# Side-chain changes in a nanobody designed against a bacterial SprT-like protein

The starting design was a 112-residue nanobody (VHH) modelled against a bacterial SprT-like family protein, possibly a single domain of it. All structures were computed, and every gain or loss in binding is a prediction, not a measurement.

Target: MSREDAAARRLYAWEDRVVAPRDTSLVPFAQLQALVDHVWAAEGLRFPPRVRPLPRQARRTVARATRLAIEAPPELPSWVLLHELAHAMTSTAEGESAGHGPAFVGLYLGLLVRHARMPEAELVASLRTAGIDIDLAARPAFLG

Starting design: EVQLVESGGGLVQAGGSLRLSCVASGITVNTPLMAWYRQPPGNERDWVATILNGFSLLADSVKGRFTVSRDNAKNTLYLQMNSLEPEDTATYYCWDSKNKIWGQGTLVTVSS

The predicted pose of the binder on its target:
């Protein structure tokens, strides 16, 4: 099992326990691009990823992201969109990715606090209790 | 049981303004996303505006002209429509994301 796979599973378990119960917003597909644009601009970033439909063959995928695109189902919890935005922020147009490592977690935490209004101290404490490393100084990959 | 009732529609000349209201009744403790949609005659419902987590999102076609807001004490969602154009003619619907319910709609007609 790769380090990336183990990190992903640990993060998903934490999300199910801590994040999902705090945000029950379901965002229809038609609104997703506007939400992406809002969050990206609020983070001081230009050239947001483009939202497009998730392929039907992506059976085990809730949503996915590259620096350039977010593929989403017909509706998506808002916190899941923030998760995918953190992937876009930690990816480059060339396809490099931070996976679910500390840089991803650091940026994701910030998005949850600022855009889902989640309590930072509780999120940090629960992440640490779950053994998930956080890079609080992480910056988007494409900014250097 | 949760119900949404829109009001405030009517006939208005191009360039005019209207304020739509959507009053929610029943228990909606966790309704963090509410939206306005509109259905032009003979067309599908199109998304207009959303309130989510205390901020608003607007469709490109209405940015700068429409504003969405919510008064939680009155269980009411508002759509302020300014600089109305004939293309804004539609039945406007309030929508609740959590319960997946629609109001009955309020007709807005914008004359040229």
């Amino acid at each position: 099992m790769s380090r990336e796979d183990a990190a992903a599973r640990r993060l998903y378990a934490w999300e199910d326990r801590v994040v999902a119960p705090r945000d029950t917003s379901l965002v229809p597909f038609a609104q997703l691009q506007a939400l992406v644009d809002h969050v990206w601009a609020a983070e001081g970033l230009r050239f947001p990823p483009r939202v497009r439909p998730l392929p039907r063959q992506a059976r085990r995928t809730v949503a996915r992201a590259t620096r350039l695109a977010i593929e989403a189902p017909p509706e998506l919890p808002s916190w899941v969109l923030l998760h995918e935005l953190a992937h876009a922020m930690t990816s480059t147009a060339e396809g490099e990715s931070a996976g679910h490592g500390p840089a991803f977690v650091g940026l994701y935490l910030g998005l949850l606090v600022r855009h889902a209004r989640m309590p930072e101290a509780e999120l940090v404490a629960s992440l640490r209790t779950a053994g998930i490393d956080i890079d609080l100084a992480a910056r988007p990959a494409f900014l250097g | 049981e949760v119900q949404l009732v829109e009001s405030g529609g009517g006939l208005v000349q191009a360039g005019g303004s209207l304020r739509l209201s959507c009053v929610a009744s029943g228990i909606t403790v966790n309704t963090p996303l509410m939206a306005w949609y509109r259905q032009p005659p003979g067309n599908e419902r199109d998304w207009v505006a959303t309130i989510l987590n205390g901020f608003s999102l607007l469709a490109d076609s209405v940015k700068g002209r429409f504003t969405v807001s919510r008064d939680n004490a009155k269980n009411t969602l508002y759509l302020q429509m300014n600089s109305l154009e004939p293309e804004d003619t539609a039945t406007y619907y309030c929508w609740d994301s959590k319960n997946k319910i629609w109001g009955q709609g309020t007709l807005v007609t914008v004359s040229s």

Residues are numbered sequentially along each chain, not by an antibody scheme. The nanobody lay against the target helix carrying Q31, A34, L35 and H38. Its Y37 and T50 hydrogen-bonded to Q31, while W47, L52, F55 and L57 packed along the helix. Nearby, nanobody P32, L33 and W95 rested on target S25, V27 and P28, respectively. Nanobody N53 hydrogen-bonded to the backbone of target H115, and K100 formed a salt bridge with target E75.

Each mutant was built from and compared with the template, the best design up to that point.

## L33F and F55V

L33 in CDR1 packed on target V27, and F55 in CDR2 on target L35 and H38. Changing both was predicted to be strongly deleterious, and no reliable pose emerged. One hydrophobic side chain grew while the other shrank, and their effects could not be separated.

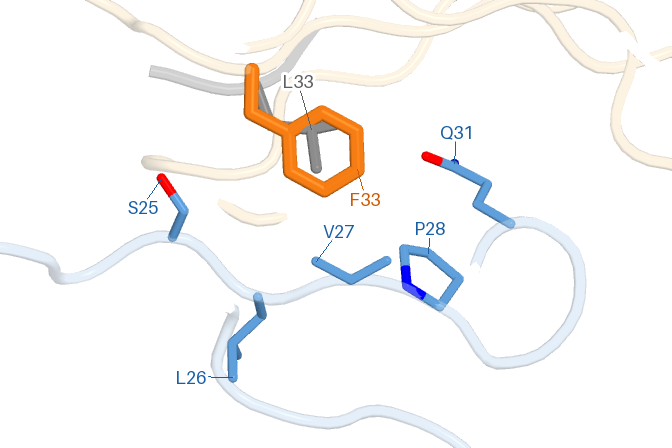
L33F near target V27 and P28, with the old side chain gray, the new one orange and target residues blue. Each close-up shows one of several predicted models, with close polar atoms joined by dashes; the text counts only contacts that most of the models share.

## P32N

P32 in CDR1 lay against target S25. The asparagine mutant came out behind in the prediction. N32 only grazed S25. Although the nanobody gained a T31 backbone hydrogen bond to S25 and F55 packing on target H115, it lost the L52 contact with target L35 and the N53 bond to H115. Removing the rigid proline may have shifted how the loops sat.

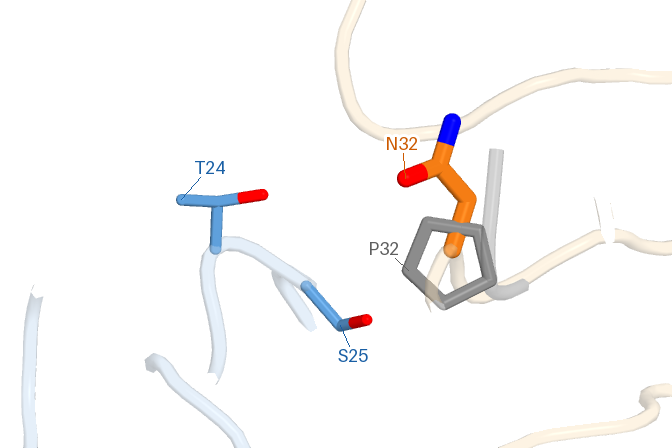
P32N beside target T24 and S25.

## G54E and S97P

G54 in CDR2 barely reached target R117, and S97 in CDR3 brushed target L26. This mutant was a far poorer predicted binder and could not be placed with confidence. Proline restricts the backbone and may have distorted CDR3, but neither change was tested alone.

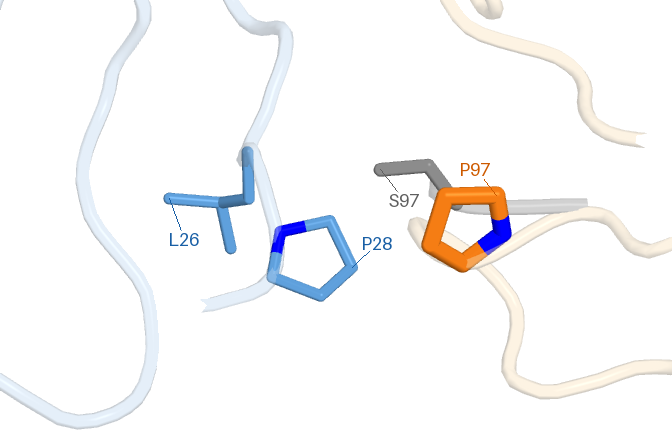
S97P with target L26 and P28.

## A35L and T50Q

A35 in CDR1 lightly touched target Q31, which T50 in CDR2 both packed against and hydrogen-bonded to. The pair was predicted to be very harmful, leaving no dependable pose. Two longer side chains may have crowded Q31 and upset its hydrogen bonds.

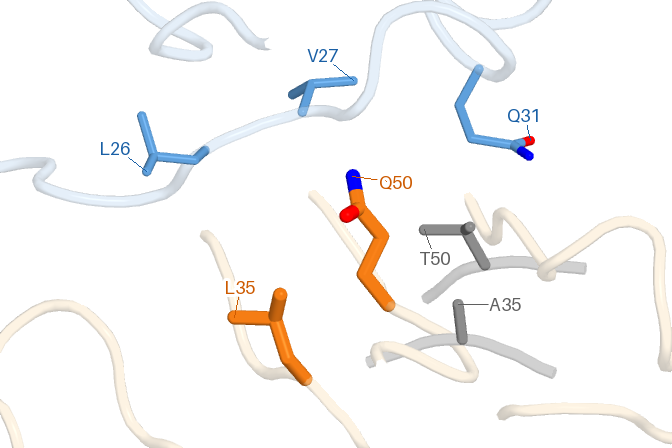
T50Q and A35L with target L26, V27 and Q31.

## A35V and L57E

Nanobody A35 sat at the edge of target Q31, while L57 in CDR2 covered target A34, L35 and H38. In the prediction the mutant fell far behind, and its position on the target was uncertain. A charge on that largely nonpolar patch would plausibly be costly, although the valine may also have contributed.

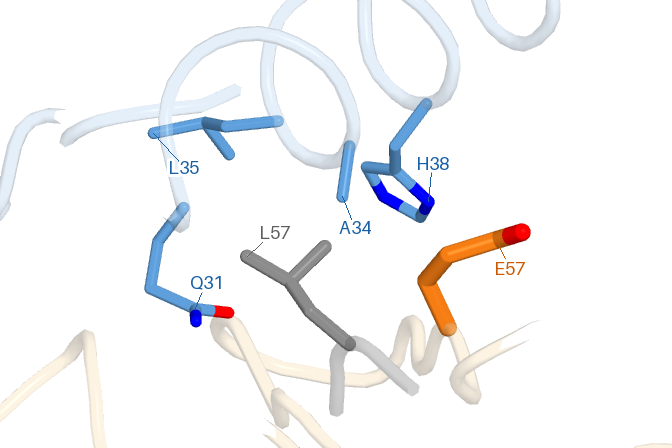
L57E facing target A34, L35 and H38.

## A35S

Here A35, with its marginal contact to target Q31, was changed alone. Serine was predicted to be beneficial, and the mutant became the template. S35 hydrogen-bonded to Q31, joining nanobody Y37 and T50. The hydroxyl probably helped by giving the glutamine amide another partner while adding little bulk.

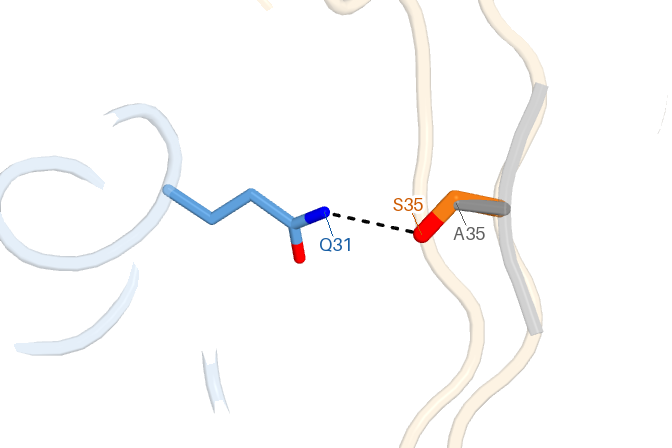
A35S next to target Q31.

## L57W

Nanobody L57 packed on the helix at target A34, L35 and H38. Tryptophan was predicted to be highly deleterious and gave no trustworthy pose. Since it kept the position hydrophobic, the likely problem was fitting a large, rigid ring against the helix.

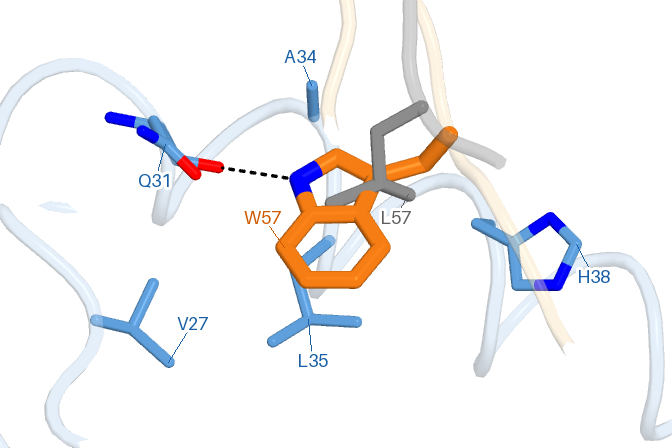
L57W with target Q31, A34, L35 and H38.

## L33I

Nanobody L33 rested on target V27. Its isomer, isoleucine, made a much poorer predicted binder that lacked a well-defined pose. Branching closer to the backbone may have spoiled the fit, but no contacts were available to explain so large an effect.

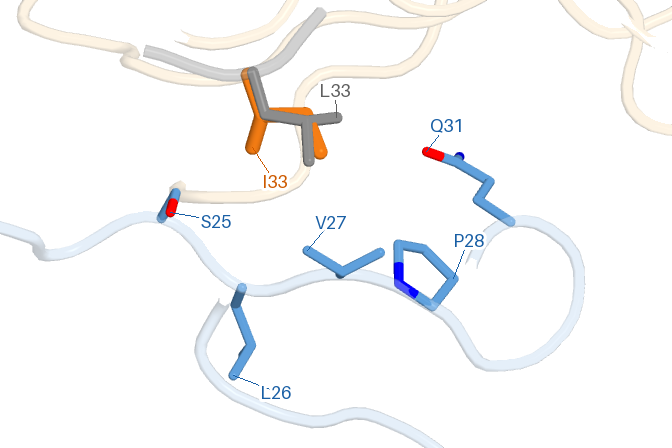
L33I near target L26, V27 and P28.

## S35Y and G54N

Nanobody S35 hydrogen-bonded to target Q31, and G54 skimmed target R117. Together the changes were predicted to be severely harmful, with no convincing placement. Tyrosine keeps a hydroxyl but holds it much farther out, so it probably could not stand in for serine. The part played by asparagine was unresolved.

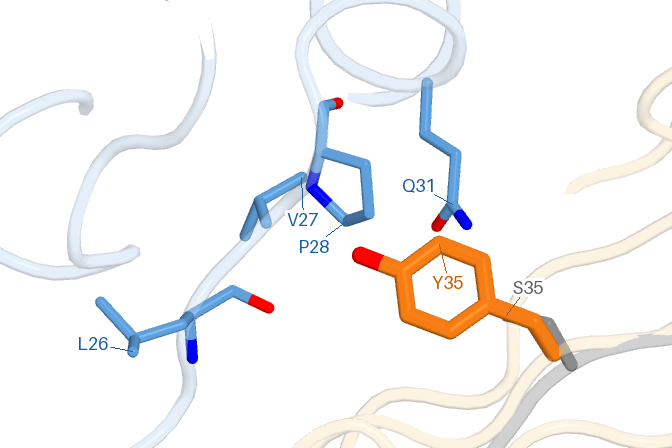
S35Y laid onto the template's pose, with target V27, P28 and Q31.

## N53K

N53 in CDR2 hydrogen-bonded to the backbone of target H115, and its own backbone bonded to target R117. Lysine came out behind in the prediction. Both bonds disappeared, and K53 made only glancing contact with target R22, H115, A116 and R117. Its length and its positive charge near arginines probably suited the site poorly.

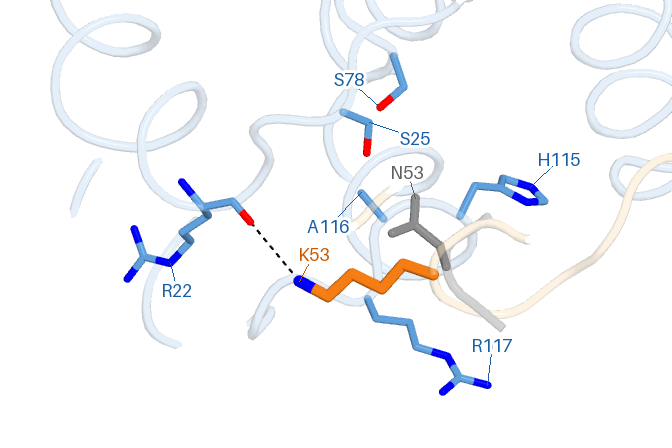
N53K among target R22, H115, A116 and R117.

## F55I

Nanobody F55 packed against target L35 and H38. The prediction put isoleucine ahead, and it was carried forward with S35. I55 retained the H38 contact but no longer packed on L35 in this model. The contacts did not explain the gain, though a smaller hydrophobic residue may have settled more easily against the helix.

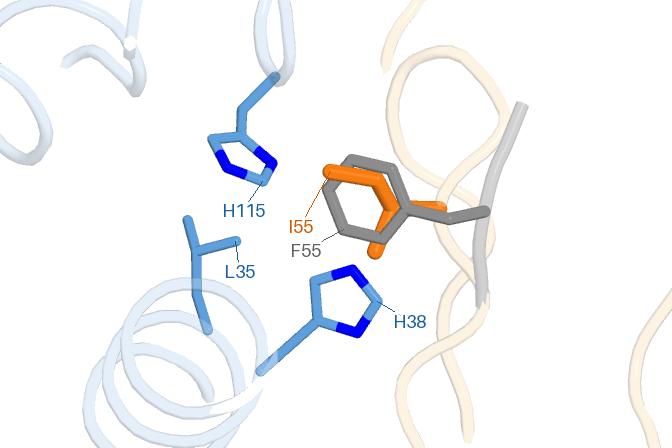
F55I with target L35, H38 and H115.

## L33W

Nanobody L33, the partner of target V27, was enlarged to tryptophan. The predicted effect was strongly deleterious, and the model found no secure pose. The indole may have been too bulky for the space beside the target strand.

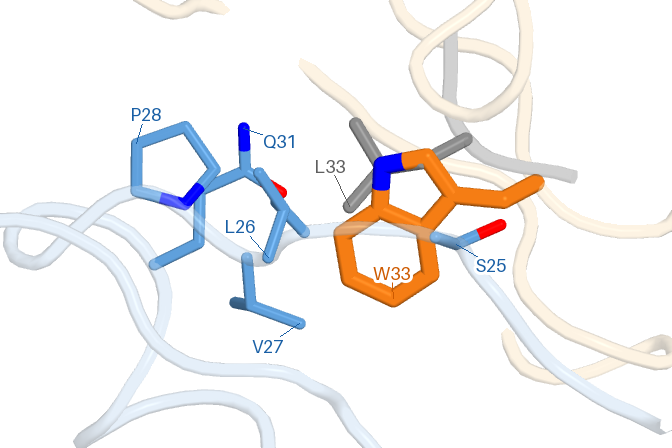
L33W near target V27, P28 and Q31.

## G54Y

Nanobody G54 had only a faint contact with target R117. Tyrosine was predicted to be neutral and was not retained. Y54 hydrogen-bonded to the backbone of target H115, A116 and R117 and packed on H115 and R117. The position evidently had room for a large residue, but the new contacts may have been offset by the cost of replacing glycine or burying polar groups.

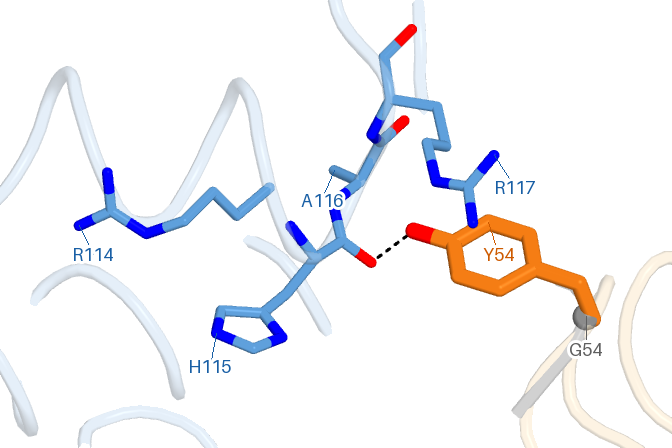
G54Y alongside target H115, A116 and R117.

## G54D and L58Y

In CDR2, G54 just reached target R117 and L58 just reached target A34. The double mutant was a better predicted binder and became the template. D54 packed on R117 and formed a salt bridge with it, whereas Y58 stayed peripheral to A34. Charge pairing was the more visible explanation, but neither change was isolated, and the earlier G54E and S97P mutant showed that an acid here did not guarantee a gain.

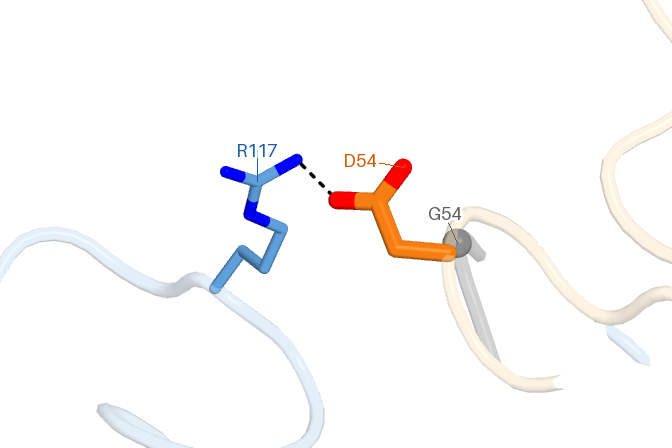
G54D beside target R117.

## S35I

Nanobody S35 supplied a hydrogen bond to target Q31. Isoleucine was predicted to be harmful. I35 packed on target P28 instead, and nanobody L33 gained contact with target S25. However, T50 no longer packed on Q31, W95 left P28, and K100 lost its salt bridge to target E75. The bulkier, nonpolar residue probably displaced its neighbors as well as giving up the hydrogen bond.

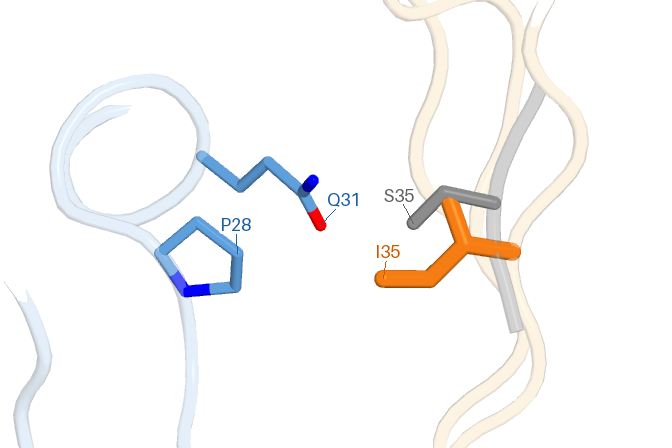
S35I with target P28 and Q31.

## L33F

Nanobody L33, still packed on target V27, was changed to phenylalanine, this time alone and in the current template. The mutant was a poorer predicted binder. F33 spread across target S25, L26, V27, P28 and Q31, but the packing of nanobody T50 on Q31 and W95 on P28 was lost. The ring seemed to make its contacts at the expense of existing ones.

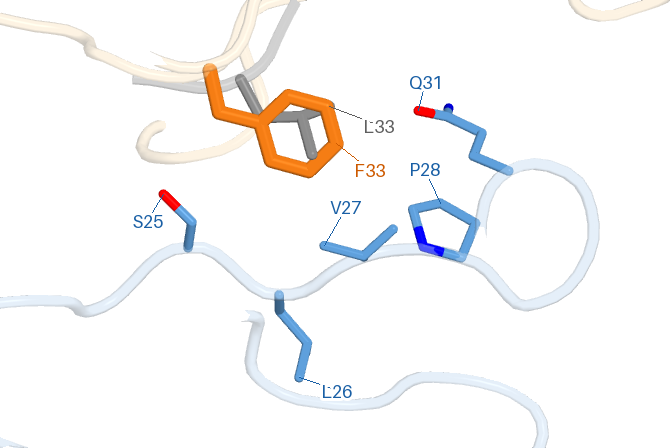
L33F with target S25, L26, V27, P28 and Q31.

## The final design

The best design carried A35S, G54D, F55I and L58Y. It was a far better predicted binder than the starting design, with a confidently modelled interface in which I55 packed on both target L35 and H38.

Final design: EVQLVESGGGLVQAGGSLRLSCVASGITVNTPLMSWYRQPPGNERDWVATILNDISLYADSVKGRFTVSRDNAKNTLYLQMNSLEPEDTATYYCWDSKNKIWGQGTLVTVSS

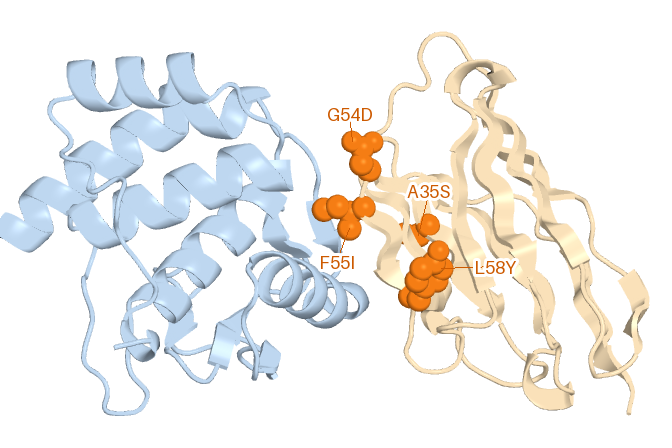
The final complex, with the target pale blue, the nanobody pale orange and the side chains that differ from the start shown as orange spheres.

## What the predictions favor

The predictions favor hydrogen-bonding partners around target Q31, supplied by nanobody S35, Y37 and T50. Position 35 did best when small and polar, and every mutant with a bulkier residue there fell behind.

On the helix face at target A34, L35 and H38, they favor medium-sized aliphatic residues, namely nanobody L52, I55 and L57, with framework W47 alongside. Against target V27, leucine at position 33 was preferred to isoleucine, phenylalanine and tryptophan. At the margins, the best model packed nanobody W95 on target P28 and paired D54 with target R117 and K100 with target E75, although none of these contacts was tested in isolation.

The predictions argue against aromatic bulk at nanobody position 33, tryptophan at 57, lysine at 53 and asparagine in place of P32. Extra contacts were not enough in themselves, and the favored design preserved the existing packing while matching polar and charged target groups with short side chains.